Mutations in a nanobody modelled against Drosophila acylphosphatase

The target was acylphosphatase from Drosophila, a small enzyme that hydrolyses acyl phosphates.

Target sequence: MGIPDIRLLVTLDFEVYGHVQGLNLTKDTRDRCTKAGITGWVKNSKQGTIVGKMQGPKEEVDKMITWLSTEGSPGCQIDRCEVRNQGNLSRLDYKDFAIRF

Starting nanobody (VHH) sequence: QVQLVESGGGSVQAGGSLRLSCAASGSSVSYLNVGWYRQAPGKQRELVAAIISNGNPFYADFVKGRFTISRDNAKNTVYLQMNSLKPEDTAVYYCKASYSKRIPPGQPSVYWGQGTQVTVSS

The predicted pose of the binder on its target:
Amino acid sequence: MGIPDIRLLVTLDFEVYGHVQGLNLTKDTRDRCTKAGITGWVKNSKQGTIVGKMQGPKEEVDKMITWLSTEGSPGCQIDRCEVRNQGNLSRLDYKDFAIRF
Amino acid sequence: QVQLVESGGGSVQAGGSLRLSCAASGSSVSYLNVGWYRQAPGKQRELVAAIISNGNPFYADFVKGRFTISRDNAKNTVYLQMNSLKPEDTAVYYCKASYSKRIPPGQPSVYWGQGTQVTVSS
């Protein structure tokens, strides 16, 4: 048995385009991120998108981006998910994952 | 402009297999989120599987391990291997692509192929 891997932490900003507001996507994103140990925030934008920041283990962040890029919450019609400012972290900047207004 | 051409559809008996291909031009598939959707008569188009630009696959729950999505960057093509086909898989299958990065204003948000028919008989 080798030494356990040090978890690689990543940060990114995201924006989800499509029919994505008014369908519990922000709540489901918070709940999924919380369970996955991902911190950050999400909100509805004035432009009709969902925007936010995720920080956490690379594997879990990648799963979240996959979900936001494909399925999303029930009723969502995801056109695309844009990822910006992706990078590595040595420590998380947030203590939880929150919905902002 | 991204163009998508589907192929590999056809008729097969239940329990059979088909491999669908989505050939892309106008961009490398490595920059794209590419998904397979299907639409049966009288039903809404539904997501079947996708591979996003980072290489991670997604599968709808009804797939239940029967389908596998993959990407060949050298051929600029995304494949859907469909095994253990059932009559309820009968549909037109569409390829969809979108960029995972910022795009210039005025460019299409998504790109669709014209579809390929899959028919599964008892």

The site on the target combined a helical surface, from Asp62 to Glu71, with a neighbouring strand, from Ile78 to Arg84, that carried both acidic and basic side chains. The binder's CDR2 and framework Leu47 faced the helical surface, and CDR3 ran along the strand. Residues are numbered sequentially along each chain, not by an antibody convention. All structures and outcomes below were model predictions, and none was checked by experiment. Each mutant was made from the best design so far and compared with it.

Mutant 1. The binder was changed by p.Phe58Gln in CDR2, and predicted binding was impaired. The phenylalanine ring had rested on target Thr70 and Glu71, whereas glutamine lay against Lys63 and Thr66. Binder Tyr37, Leu47 and Asn54 picked up contacts, but CDR3 lost hydrogen bonds to target Asp79 and Arg80. Removing the ring appeared to shift the binder at the expense of its hold on the strand, and Phe58 was retained.

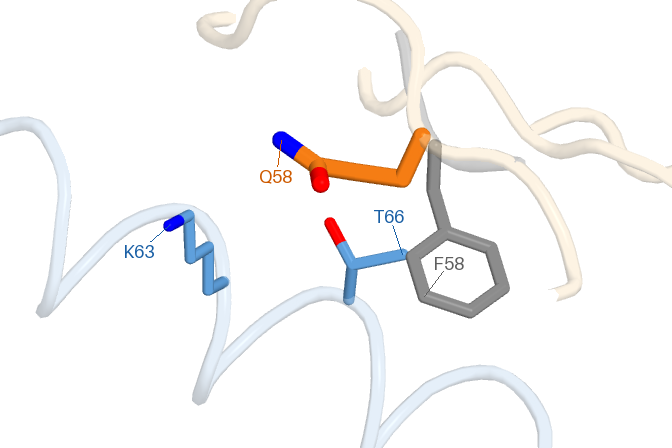
Binder p.Phe58Gln near target Lys63 and Thr66, with the old binder laid onto the new pose (old side chain gray, new one orange, target residues blue). Each close-up shows one of several predicted models, with close polar atoms joined by dashes; some don't hold up in repeat predictions, and the text doesn't count them.

Mutant 2. Checked in silico, p.Lys101Gly in CDR3 looked like an upgrade. Both residues hydrogen-bonded to target Arg80 through their backbone, so that contact did not require the lysine side chain. Elsewhere, binder Asn56 settled against target Thr66, while Ser98 lost its bond to the Asp79 backbone. Glycine may have eased the loop's conformation or removed an unhelpful positive charge. This mutant became the best design so far.

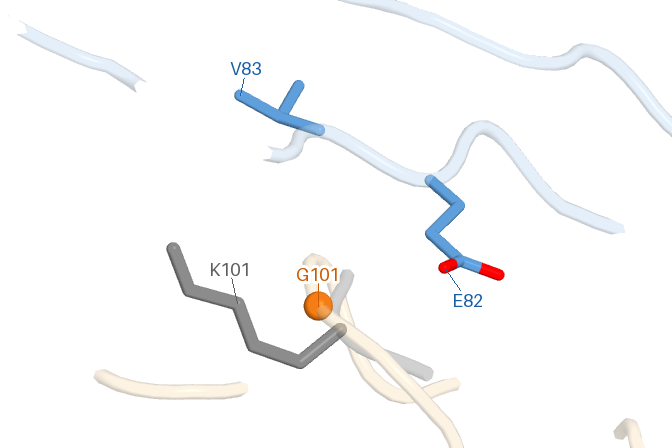
Binder p.Lys101Gly, shown with target Glu82 and Val83.

Mutant 3. With p.Val110Glu in CDR3, binding was expected to decrease sharply. Valine had packed against target Asp79, and the glutamate mutant could not be placed reliably on the target. Its contacts were therefore unknown, although repulsion between the new carboxylate and Asp79 was a plausible cause. Val110 was kept.

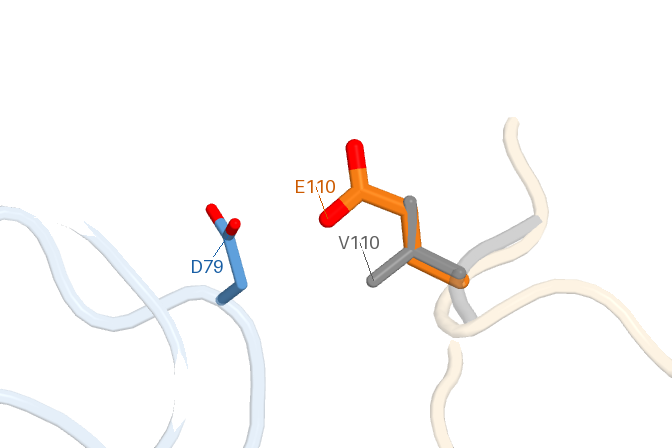
Binder p.Val110Glu beside target Asp79, with the mutant laid onto the earlier design's pose.

Mutant 4. The p.Phe58Tyr change seemed to do little to predicted binding. Tyrosine covered target Thr70 and Glu71 just as phenylalanine had. The shared aromatic ring apparently supplied the useful packing, with no evident benefit from the added hydroxyl. The mutation was not carried forward.

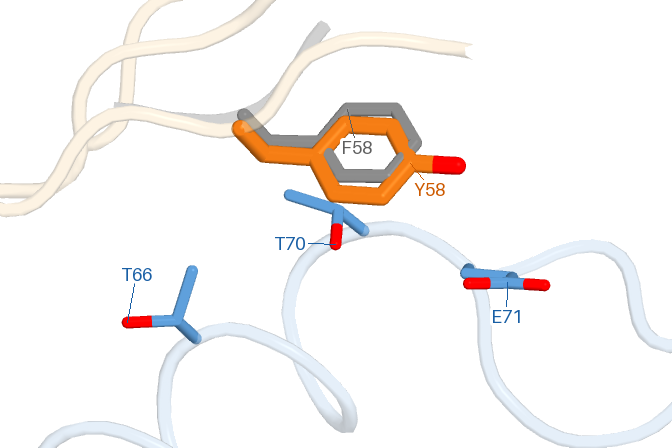
Binder p.Phe58Tyr, shown with target Thr66, Thr70 and Glu71.

Mutant 5. When p.Ile52Phe in CDR2 was evaluated, the binder was predicted to bind far more weakly than the best design so far. Isoleucine had fitted against Ile65 and Thr66 on the target helix, but phenylalanine gave no dependable binding pose. Since both side chains are hydrophobic, the likely difficulty was the size and shape of the rigid ring. Ile52 stayed.

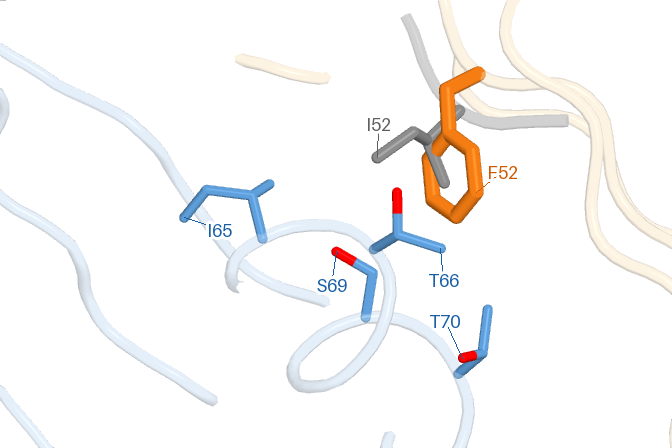
Binder p.Ile52Phe, shown with target Ile65, Thr66, Ser69 and Thr70.

Mutant 6. With p.Gly101Arg included, the binder was expected to underperform the best design so far. The backbone bond to target Arg80 persisted, but binder Asn56 no longer packed against Thr66. Lysine and arginine had now both fared worse than glycine, suggesting that a long, positive side chain was a burden here. Whether bulk, charge or backbone freedom mattered most was unresolved. Gly101 was retained.

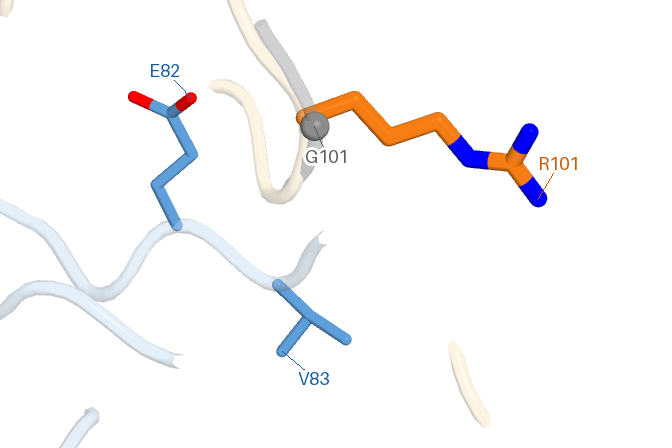
Binder p.Gly101Arg, shown with target Glu82 and Val83.

Mutant 7. The binder was changed by p.Phe58Asn, and a large impairment of predicted binding followed. Asparagine touched target Thr66 and hydrogen-bonded to Thr70, replacing the ring's packing on Thr70 and Glu71. Binder Ala50 gained contact with Thr70, while Asn56 lost its packing on Thr66 and Arg102 drew away from Glu82 and Arg84. Both amides had thus fallen short of both aromatic residues, implying that a broad ring was worth more here than a hydrogen bond. Phe58 remained.

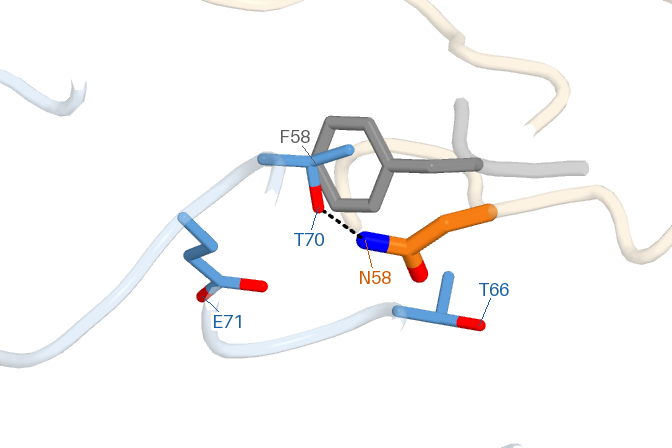
Binder p.Phe58Asn, shown with target Thr66, Thr70 and Glu71.

Mutant 8. In the model, p.Ile103Pro in CDR3 looked roughly neutral. Proline preserved the packing that isoleucine had made against target Arg80. Binder Ser109 gained packing and a hydrogen bond with that arginine, while Gly101 lost its backbone bond to it. These changes may have offset one another, and Ile103 was kept.

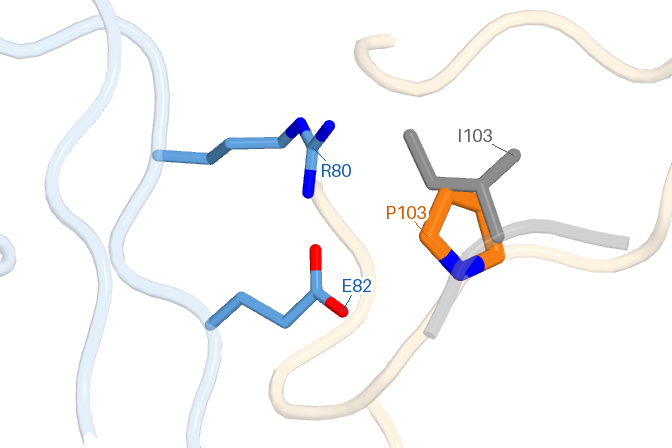
Binder p.Ile103Pro, shown with target Arg80 and Glu82.

Mutant 9. Once p.Ser109Asp was introduced into CDR3, binding was expected to increase. Serine had only grazed target Arg80, whereas aspartate formed a salt bridge with it. The backbone bond from binder Gly101 to Arg80 was lost, but pairing the opposite charges apparently more than compensated. This mutant became the best design so far.

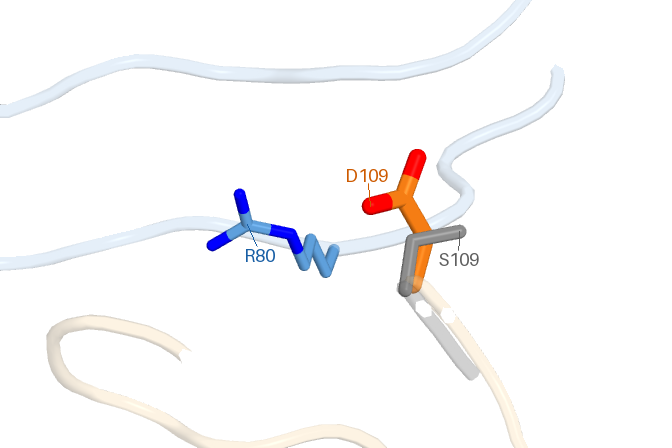
Binder p.Ser109Asp, shown with target Arg80.

Mutant 10. The p.Lys96Val change, at the base of CDR3, seemed to hurt predicted binding severely. Lysine had hydrogen-bonded to the backbone of target Ile78 and Asp79 and packed against Asp79. With valine, no trustworthy complex emerged. A short hydrocarbon side chain can neither reach as far nor donate hydrogen bonds, so the mutation probably removed an anchor on the strand. Lys96 was retained.

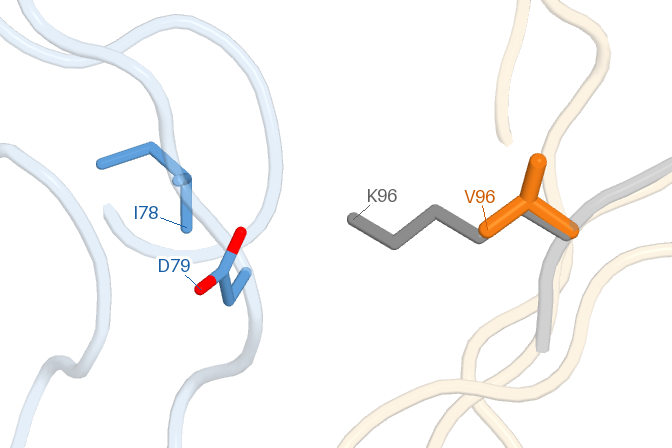
Binder p.Lys96Val near target Ile78 and Asp79, with the mutant laid onto the earlier design's pose.

Mutant 11. Evaluation of p.Asn56Thr in CDR2 gave a binder predicted to bind more weakly. Asparagine had both packed against and hydrogen-bonded to target Thr66, and threonine kept only the packing. Binder Lys96 also lost its contacts with Asp79, while Asp109 moved close to that like-charged target residue. Hydrogen bonds gained from binder Asn54 to Asp62 and from Gly101 to Arg80 apparently did not cover these losses. Asn56 stayed.

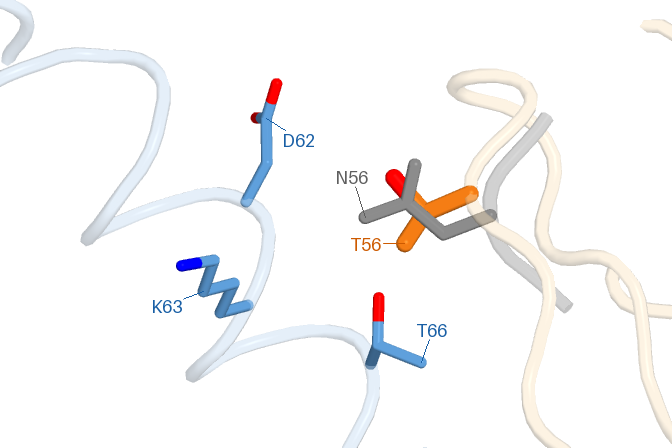
Binder p.Asn56Thr, shown with target Asp62, Lys63 and Thr66.

Mutant 12. With p.Gln107Ser included in CDR3, the binder was expected to outbind the best design so far. Neither residue made lasting contact with the target. However, binder Ser98 regained its bond to the Asp79 backbone and Gly101 its bond to Arg80, although Asp109 came near the negative charge of Asp79. The benefit was presumably indirect, perhaps through the shape of the loop. This mutant became the best design so far.

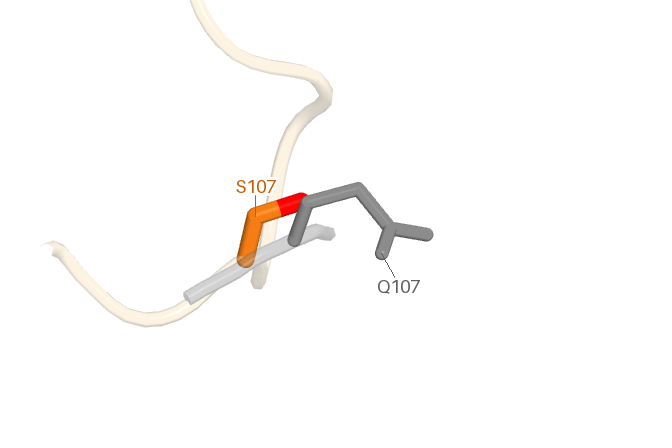
Binder p.Gln107Ser, with no target residue close enough to be drawn.

Mutant 13. The binder was changed by p.Arg102Lys in CDR3, with essentially no net effect on predicted binding. Arginine had packed against target Glu82 and Arg84, which put it close to the positive charge of the latter. Lysine merely brushed Glu82, and binder Gly101 lost its bond to Arg80. Relief from repulsion may have balanced the lost contacts. Arg102 was kept.

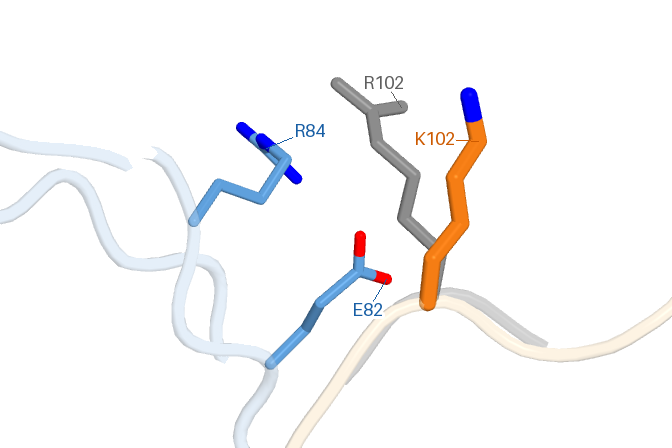
Binder p.Arg102Lys, shown with target Glu82 and Arg84.

Mutant 14. Checked in silico, p.Asp109Pro looked like a downgrade. Proline removed the like-charge approach to target Asp79, but it gave up the salt bridge and scarcely reached Arg80. Binder Ser98 and Gly101 also lost their hydrogen bonds to the strand, while Asn54 gained packing on Asp62. With serine and proline both inferior to aspartate, the salt bridge seemed worth the nearby repulsion. Asp109 was retained.

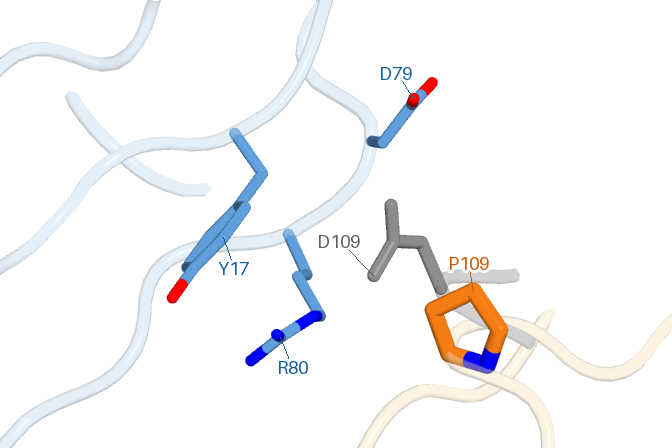
Binder p.Asp109Pro, shown with target Tyr17, Asp79 and Arg80.

Mutant 15. With p.Asn54Arg in CDR2, binding was expected to decrease. Asparagine had made only glancing contact with target Asp62 and Thr66. Arginine formed a salt bridge with Asp62 and a hydrogen bond to Gln86, but it also approached the positively charged target Lys58. That repulsion, or the cost of immobilising a long side chain, may have outweighed the new bonds. Asn54 remained.

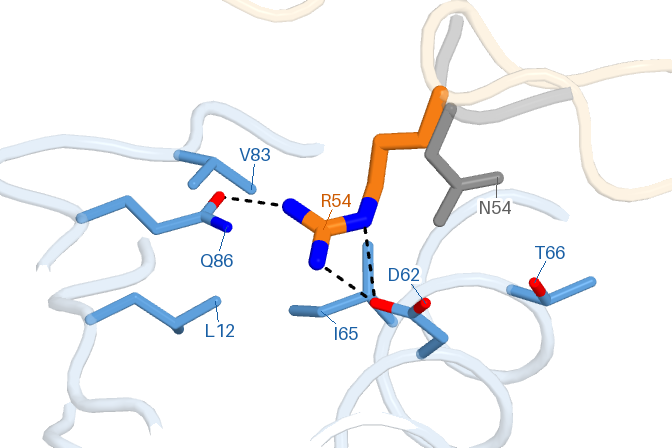
Binder p.Asn54Arg, shown with target Leu12, Asp62, Ile65, Thr66, Val83 and Gln86.

Mutant 16. The p.Ser98Asp change in CDR3 seemed to hurt predicted binding greatly. Serine had hydrogen-bonded to the backbone of target Asp79 and packed against Arg80. Aspartate pressed against both residues but lost the hydrogen bond and made no salt bridge, although binder Asp109 gained packing on Arg80. A carboxylate cannot replace a hydroxyl as a hydrogen-bond donor, and its charge was probably unwelcome beside Asp79. Ser98 was kept.

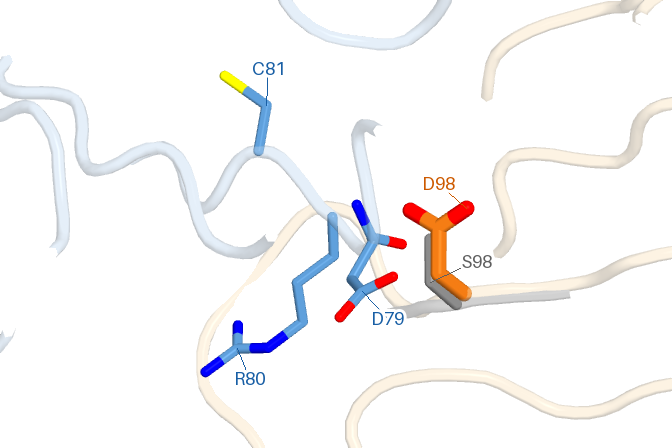
Binder p.Ser98Asp, shown with target Asp79, Arg80 and Cys81.

The best design overall was mutant 12, which carried p.Lys101Gly, p.Gln107Ser and p.Ser109Asp, all in CDR3. It was predicted to bind far better than the starting nanobody, and its interface was modelled with confidence.

Final sequence: QVQLVESGGGSVQAGGSLRLSCAASGSSVSYLNVGWYRQAPGKQRELVAAIISNGNPFYADFVKGRFTISRDNAKNTVYLQMNSLKPEDTAVYYCKASYSGRIPPGSPDVYWGQGTQVTVSS

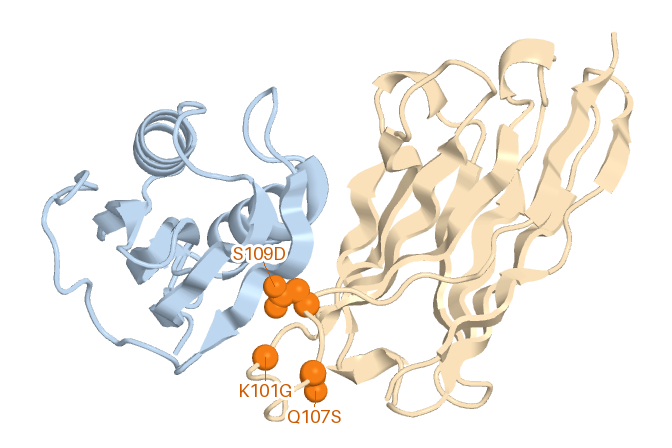
The whole final complex, with the target pale blue, the binder pale orange and the side chains that differ from the start shown as orange spheres.

On the target's helical surface, the predictions favored an aromatic ring at binder position 58 over Thr70 and Glu71, a branched aliphatic isoleucine at 52 against Ile65 and Thr66, and asparagine at 56 beside Thr66. Along the strand, they favored lysine at 96 and serine at 98 to bond with the target backbone, valine at 110 against Asp79, and aspartate at 109 to pair with Arg80. Binder Leu47 on Thr70 and the backbone pairing of Ser100 with Val83 also belonged to the interface, but neither position was varied. Glycine at 101 and serine at 107 were preferred, apparently for indirect reasons, while 102 tolerated lysine and 103 tolerated proline.

The predictions argued against amides at 58, a bulky ring at 52, threonine at 56, a short hydrophobic residue at 96, proline at 109, and long basic side chains at 54 or 101. Negative charge needed precise placement: it was favored at 109, where it paired with target Arg80, and strongly disfavored at 98 and 110, which lay directly against target Asp79.